# Nanobody substitutions against a Methylobacterium DUF6894 protein

A surface that mixes charged and nonpolar side chains asks two things of a binder: it must cover the nonpolar groups, and it must offer partners to any charges it takes out of water. The site studied here, on a DUF6894 domain-containing protein from Methylobacterium, posed this problem across helices, strands and loops. All structures and binding effects below were computed, and none was measured.

Target sequence: MRLMARYFFDVHDSQVTTLDEYGAECADRAAVADEALRVLCEIAGDWPQRHLHHGLRVTVRDGSGHIVHAASIQLSAQWLDEDRPATTPSTRTSGIAA

Starting nanobody (VHH): QVQLQESGGGLVQAGGSLRLSCAASGRTSSIAIVGWFRQAPGKEREFVAAVLWNGDSTYYADSVKGRFTISRDNAKNTVFLQMNSLKPEDTAVYYCAGLRVGNSDLDERRFHYWGKGTQVTVSS

Predicted starting complex, target first:
Amino acid sequence: MRLMARYFFDVHDSQVTTLDEYGAECADRAAVADEALRVLCEIAGDWPQRHLHHGLRVTVRDGSGHIVHAASIQLSAQWLDEDRPATTPSTRTSGIAA
Amino acid sequence: QVQLQESGGGLVQAGGSLRLSCAASGRTSSIAIVGWFRQAPGKEREFVAAVLWNGDSTYYADSVKGRFTISRDNAKNTVFLQMNSLKPEDTAVYYCAGLRVGNSDLDERRFHYWGKGTQVTVSS
């Protein structure tokens, strides 16, 4: 019953922007916002190491080409004991997400 | 979550054929383009072929035109790469990749969903 409108979800990572040439039908602005977040989480979750310490951003264009919404995700991780004074430098372990 | 799984790789003699499969599962309605990339030892990953998930448009790298055919079976959420007239230089790990949004620029950096790869070895 809802009137759908077409929105275009452009993806920006640290190297490239991928323009959405097809778009997706959304019933309202809440659906637009949910889809933008879902896209970010799917991409980051597919290959976390590829996106670690890099930003992902979605900008959403409406049918007139105006940017009407934006969302982002930033993955970061670090060992918190690496800035301690060095007493046993050869024992440090690097076991990041995987 | 979108998952891509390759199969069909193996060892084949030059001039032979193989058919690779890429099964998609999860939220596949968000995939607009599925493609194949390959990476030979010591080389950069390169584009091979792509197909629109809900259309007829196909795209091929110049090095495989006329030899490889990409197709899809949306009832099974599967994309196929038929590889004919294989050459030793086609030896590589072949990756299935998905692009959520529609885009005619098929650079590997734009594809956000990736399979783990399947090895194709072409012996002379």
């Amino acid at each position: 019953m809802r009137l759908m409108a077409r929105y275009f979800f452009d993806v920006h990572d640290s190297q490239v922007t991928t323009l959405d040439e097809y778009g997706a039908e959304c019933a309202d602005r809440a659906a637009v916002a949910d889809e933008a977040l879902r896209v970010l989480c799917e991409i980051a979750g597919d290959w976390p190491q590829r996106h670690l310490h890099h930003g992902l951003r979605v900008t959403v264009r409406d049918g007139s080409g105006h940017i009407v919404h934006a969302a982002s995700i930033q993955l970061s991780a670090q060992w918190l004991d690496e800035d301690r004074p060095a007493t046993t430098p050869s024992t440090r372990t690097s076991g990041i997400a995987a | 979550q979108v998952q891509l799984q390759e199969s069909g790789g193996g060892l084949v003699q030059a001039g032979g054929s193989l058919r690779l499969s890429c099964a998609a599962s999860g939220r596949t309605s968000s995939i607009a383009i599925v493609g194949w990339f390959r990476q030979a030892p010591g080389k950069e990953r390169e584009f091979v072929a792509a197909v629109l998930w809900n259309g007829d448009s196909t795209y091929y790298a110049d090095s495989v035109k006329g030899r490889f055919t990409i197709s899809r079976d949306n009832a099974k959420n599967t994309v196929f790469l038929q590889m004919n007239s294989l050459k030793p230089e086609d030896t590589a790990v072949y990756y299935c990749a998905g692009l959520r949004v529609g885009n005619s620029d098929l650079d590997e950096r734009r594809f956000h969903y990736w399979g783990k790869g399947t090895q194709v070895t072409v012996s002379s």

Residues were numbered sequentially along each chain, without an antibody numbering scheme. Each variant was made from, and compared with, the best design so far, called the template. The first template was the starting nanobody, which could not be placed reliably on the target.

## 1. Positions 100 and 110

This variant changed R to M at position 100 and R to L at position 110, both in the binder's third hypervariable loop, CDR3. Neither arginine had known contacts. Introducing the pair lowered predicted affinity, and the template was kept. The variant also lacked a reliable pose, so the loss could not be traced to either missing positive charge.

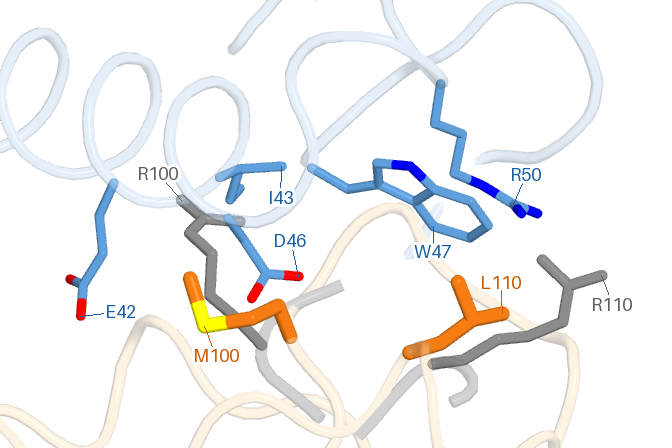
R to M at position 100 and R to L at position 110, with the old binder laid onto the new pose, old side chains in gray, new ones in orange, and target E42, I43, D46, W47 and R50 in blue. These views use one predicted model apiece and draw its polar contacts as dashes; the text follows the consensus of the predictions, so the two can differ.

## 2. Positions 101 and 112

The substitutions were V to I at position 101 and H to K at position 112, two CDR3 residues without established partners. Predicted binding was impaired, and both were dropped. Isoleucine added a little bulk and lysine replaced a ring with a flexible cation, but the placement remained too uncertain to show which mattered.

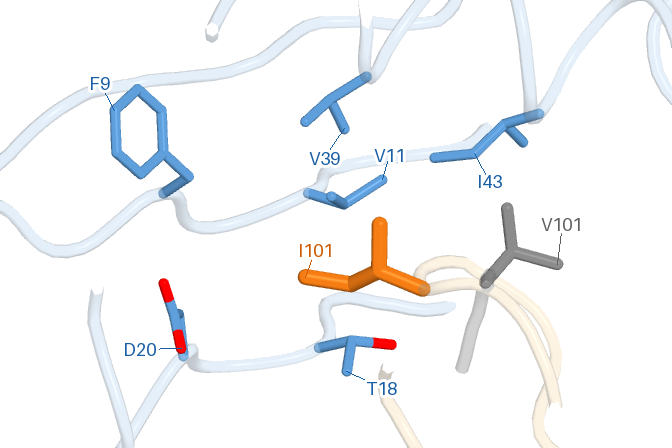
V to I at position 101 near target F9, V11, T18 and D20, with the old binder laid onto the new pose.

## 3. Positions 52 and 112

L to N at position 52 in CDR2 was combined with H to R at position 112. The original contacts were unknown. The model suggested lower affinity than before, and the template stood. No dependable pose emerged. Both cations tried at position 112 had now accompanied a loss, although neither had been tested alone.

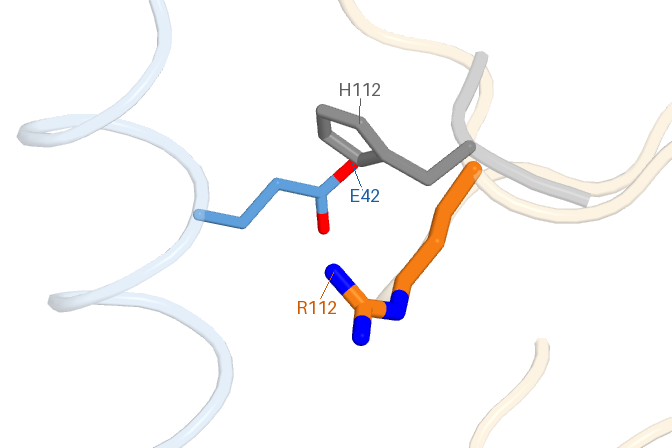
H to R at position 112 near target E42, with the old binder laid onto the new pose.

## 4. Positions 102 and 112

This variant carried G to Y at position 102 and H to F at position 112, CDR3 sites whose partners were undefined. Introducing these aromatic rings reduced computed affinity, and neither was retained. Replacing glycine can restrict a loop, and phenylalanine lacks histidine's hydrogen-bonding atoms, but the unresolved pose left both explanations untested.

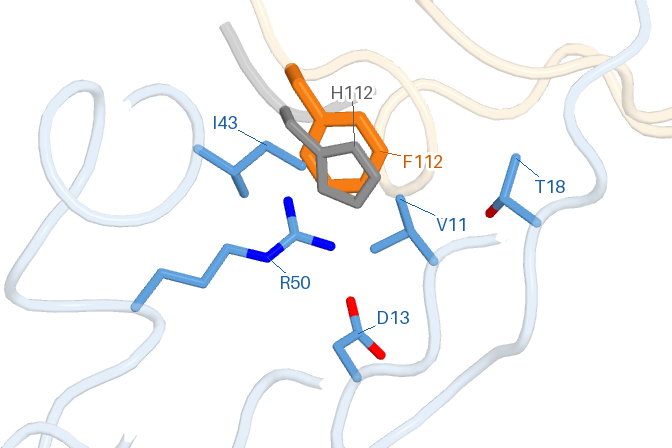
H to F at position 112, with target V11, D13, T18, I43 and R50.

## 5. Position 104

S to Y at position 104 replaced a small CDR3 residue with no assignable contacts. Predicted binding was roughly preserved, and the template was unchanged. The larger side chain appeared to be tolerated, but it did not settle the binder onto the target.

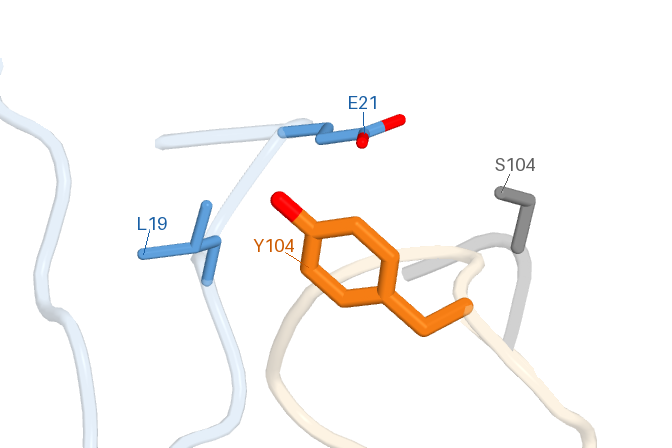
S to Y at position 104, with target L19 and E21.

## 6. Positions 110 and 112

R to L at position 110 was paired with H to L at position 112, again without known starting contacts. The model put affinity below that of the template, and the pair was discarded. The binding mode stayed uncertain. Making both positions nonpolar was evidently not enough in this background.

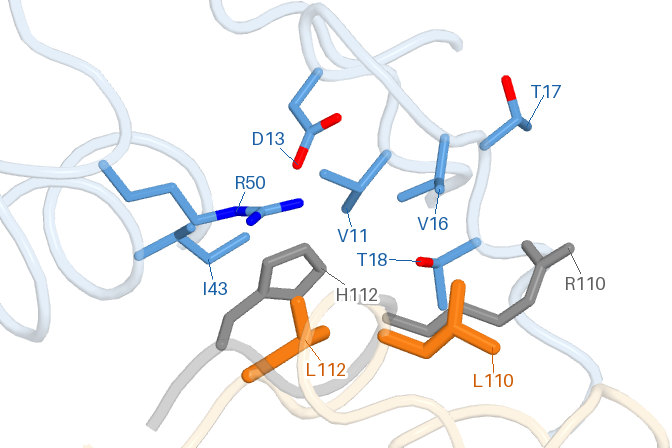
R to L at position 110 and H to L at position 112, with target V11, D13, V16, T17, T18, I43 and R50.

## 7. Position 110

R to V at position 110 was tested alone, with the arginine's partners still undefined. Introducing valine kept predicted affinity about level, and it was not adopted. No trustworthy pose resulted, but the outcome suggested that the starting binder did not depend on this positive charge.

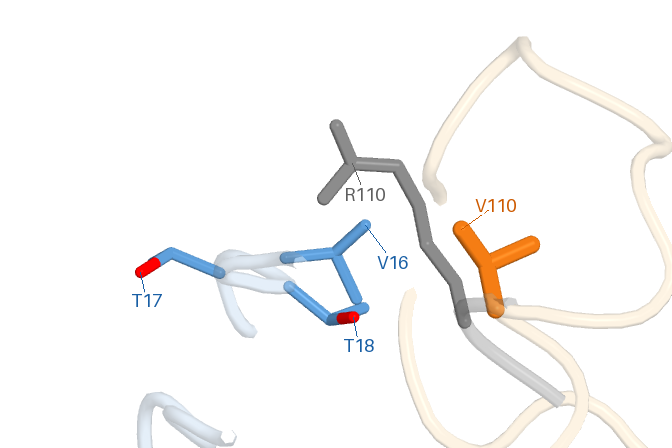
R to V at position 110, with target V16, T17 and T18.

## 8. Positions 52 and 103

The substitutions were L to I at position 52 in CDR2 and N to Y at position 103 in CDR3. Neither original residue could be matched to a target partner. Computed binding was impaired, and the template remained. The variant had no credible placement either, leaving the shifted branch point and the added ring equally possible causes.

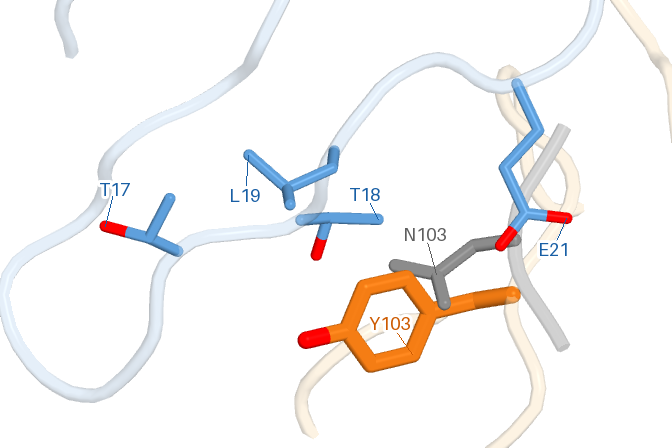
N to Y at position 103, with target T17, T18, L19 and E21.

## 9. Positions 32 and 108

This variant combined A to P at position 32 in CDR1 with E to Q at position 108 in CDR3, both without known contacts. The model suggested higher affinity than before, and the variant became the template.

A defined pose now appeared. Binder P32 rested against target Y22, while binder Q108 only grazed target R50. Proline packs well against aromatic rings and may also have stiffened CDR1. Glutamine removed a negative charge, which could have helped against a target rich in acidic residues. Their contributions were not separated.

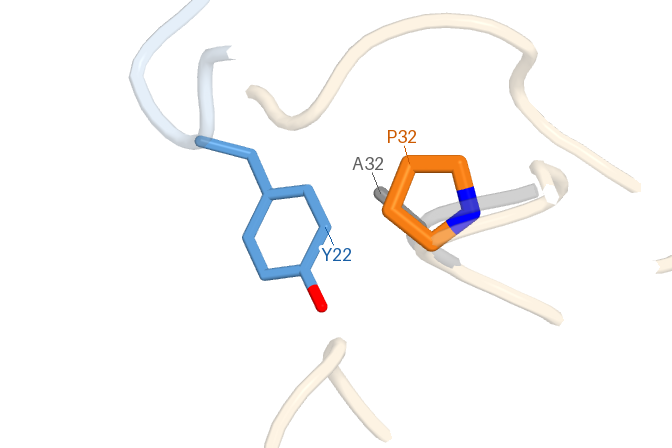
A to P at position 32, with target Y22.

## 10. Position 112

H to Y at position 112 replaced a ring that lay against I43 on a target helix. Introducing tyrosine raised predicted affinity, and the substitution was carried forward.

Binder Y112 kept that contact, reached target V11, R50 and H51, and formed a hydrogen bond with target D13. Elsewhere, binder R27 lost its packing against target E42. Tyrosine probably suited this mixed site because its ring covered nonpolar surface while its hydroxyl could satisfy the carboxylate. The earlier phenylalanine lacked that hydroxyl, but it came with a second substitution on another template and was not a clean comparison.

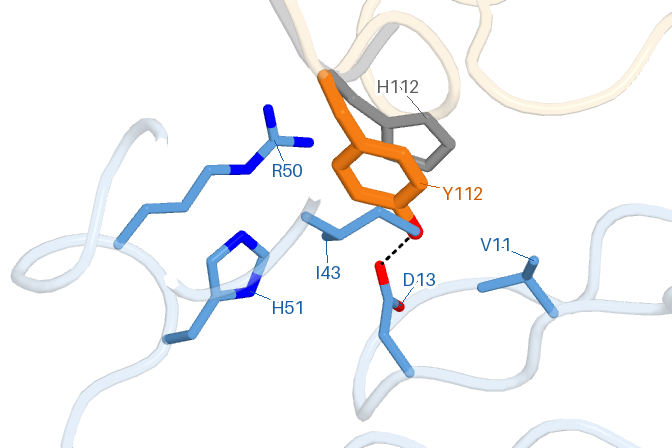
H to Y at position 112, with target V11, D13, I43, R50 and H51.

## 11. Position 109

R to L at position 109 altered a CDR3 residue that touched target Q15 and made a backbone hydrogen bond with target R50. Predicted binding was impaired, so arginine stayed. Leucine kept the hydrogen bond and leaned on target V16 instead of Q15. This small shift did not clearly explain the loss, which may have reflected arginine's charge or reach.

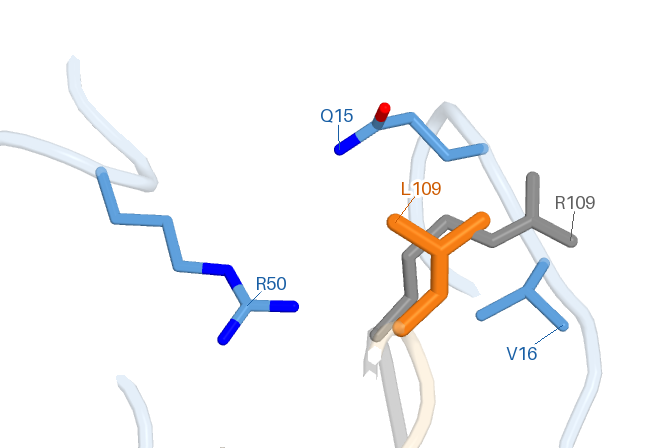
R to L at position 109, with target Q15, V16 and R50.

## 12. Positions 99 and 110

L to S at position 99 was combined with R to F at position 110, both in CDR3. L99 had no persistent target contact. Binder R110 lay against target V16 and T18 and hydrogen-bonded to the backbone of T17. The model placed affinity higher than before, and both substitutions entered the template.

Binder F110 gave up the hydrogen bond but spread across target V16, T17 and T18, whose methyl groups plausibly suited a flat ring. Binder S99 only brushed target T18. Binder R100 left target V39 and I43 and moved its salt bridge from E42 to D20, while binder R27 regained contact with target E42. The gain could have come from either substitution or from this wider rearrangement.

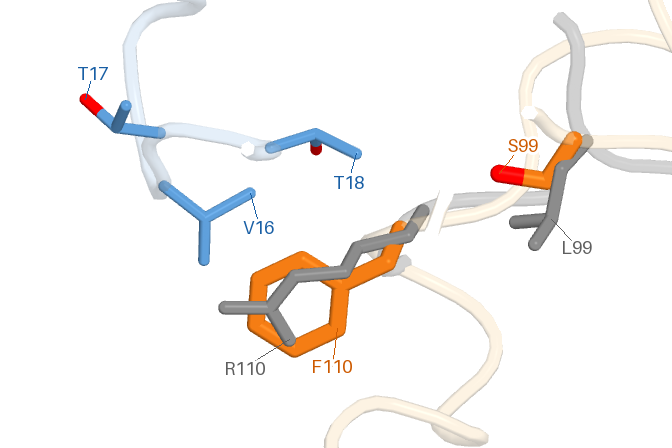
R to F at position 110 and L to S at position 99, with target V16, T17 and T18.

## 13. Position 110

F to Y at position 110 added a hydroxyl to the ring covering target V16, T17 and T18. Introducing it left predicted affinity essentially unchanged, and phenylalanine was kept. Tyrosine covered the same residues and formed no new hydrogen bond, suggesting that the ring supplied the useful contact.

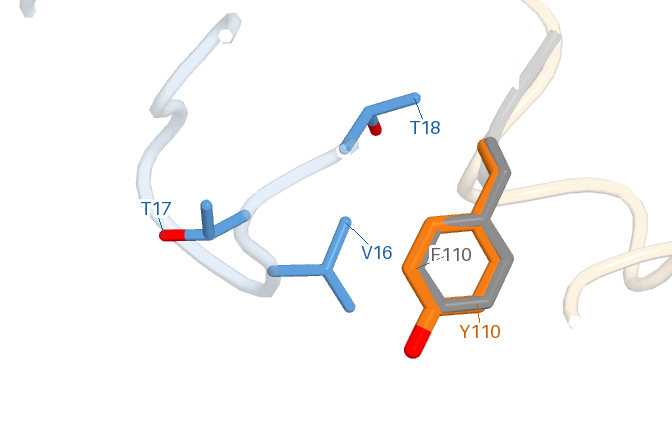
F to Y at position 110, with target V16, T17 and T18.

## 14. Position 109

R to A at position 109 shortened a side chain that, in this template, contacted target V16. The residue still made its backbone hydrogen bond with target R50. Computed binding was severely impaired, and the variant was rejected. Alanine retained both interactions, so the contacts did not account for the drop. Arginine may have supported the loop's shape or contributed longer-range attraction to the acidic target.

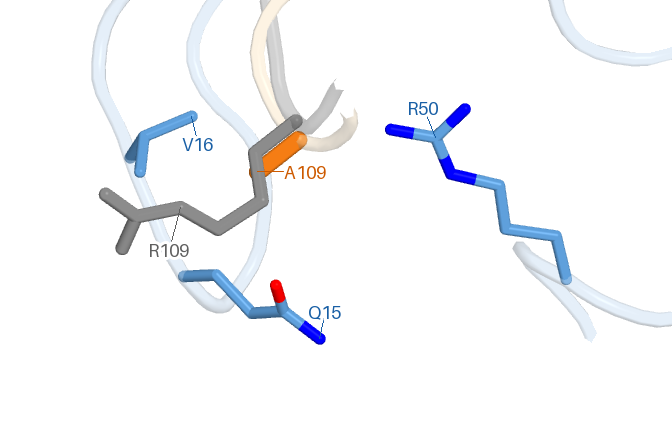
R to A at position 109, with target Q15, V16 and R50.

## 15. Positions 27 and 112

This variant changed R to Y at position 27 in CDR1 and Y to Q at position 112. Binder R27 formed salt bridges with target E35 and E42, despite lying against the like-charged R38. Binder Y112 nestled among target V11, I43, R50 and H51 and hydrogen-bonded to D13 and T18.

The model suggested far lower affinity than before, and the template was retained. The variant no longer had a reliable pose. Tyrosine could not replace the salt bridges, and glutamine offered no ring for packing, so either change or both might have unseated the binder.

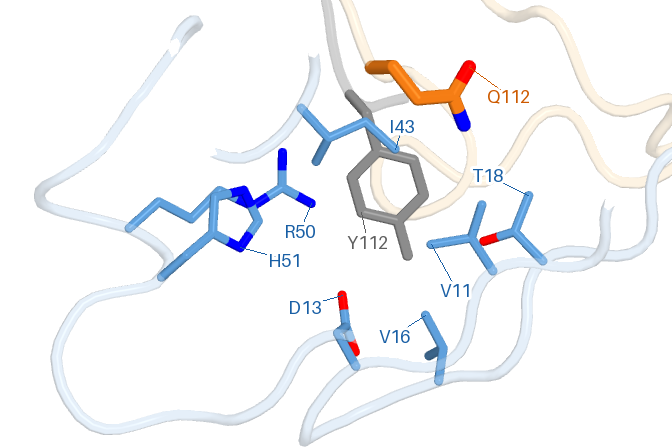
Y to Q at position 112, with the variant laid onto the earlier design's pose beside target V11, D13, T18, I43, R50 and H51.

## 16. Position 109

T was substituted for the arginine that adjoined target V16 and bonded through its backbone to target R50. Introducing this change, R to T at position 109, sharply lowered predicted affinity, and it was not kept. Threonine preserved both contacts, although neighboring binder F110 lost touch with target T17. As with leucine and alanine, the contacts explained little, and the results pointed to a need for arginine's length or charge.

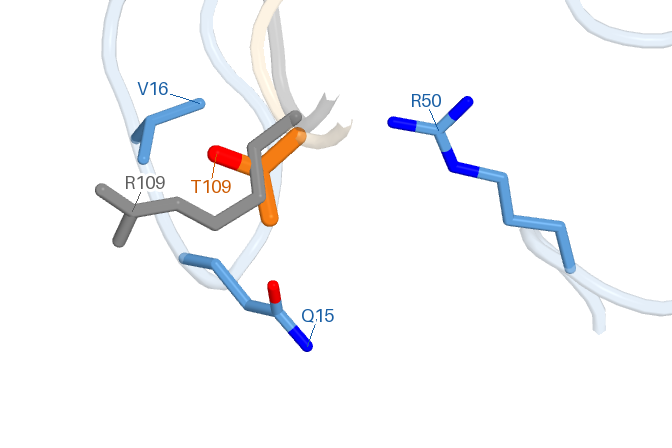
R to T at position 109, with target Q15, V16 and R50.

## The best design and the preferences of the site

Variant 12 was the best overall. It carried P32, S99, Q108, F110 and Y112 and was predicted to bind far better than the starting nanobody, although confidence in its interface was only moderate.

Final sequence: QVQLQESGGGLVQAGGSLRLSCAASGRTSSIPIVGWFRQAPGKEREFVAAVLWNGDSTYYADSVKGRFTISRDNAKNTVFLQMNSLKPEDTAVYYCAGSRVGNSDLDQRFFYYWGKGTQVTVSS

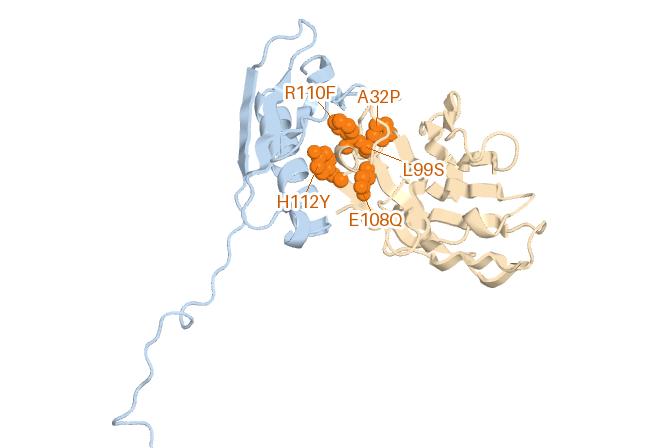
The whole final complex, with the target in pale blue, the binder in pale orange and the side chains that differ from the start as orange spheres.

The predictions favored an interface centered on CDR3. Tyrosine at binder position 112, the only gain isolated by a single substitution, combined packing with hydrogen bonds to target D13 and T18. Position 110 accepted phenylalanine or tyrosine over the target's V16 to T18 loop, and position 109 preferred arginine to every alternative tried. Binder F111 and framework W114 added backbone hydrogen bonds with target R50 and D46, respectively, while binder Y113 engaged target E42 and I43.

Around this core, the modelled interface paired binder R27 with target E35 and E42, and binder R100 with target D20 and E35. Binder P32 and L52 provided nonpolar contact with target Y22. These roles, like the value of S99 and Q108, were not tested singly.

The predictions argued against short or uncharged replacements at binder position 109, even when the visible contacts survived, and against giving up R27 and Y112 together. Overall, they favored aromatic rings on the target's nonpolar patches, a hydroxyl within reach of its D13, and arginines facing its carboxylates.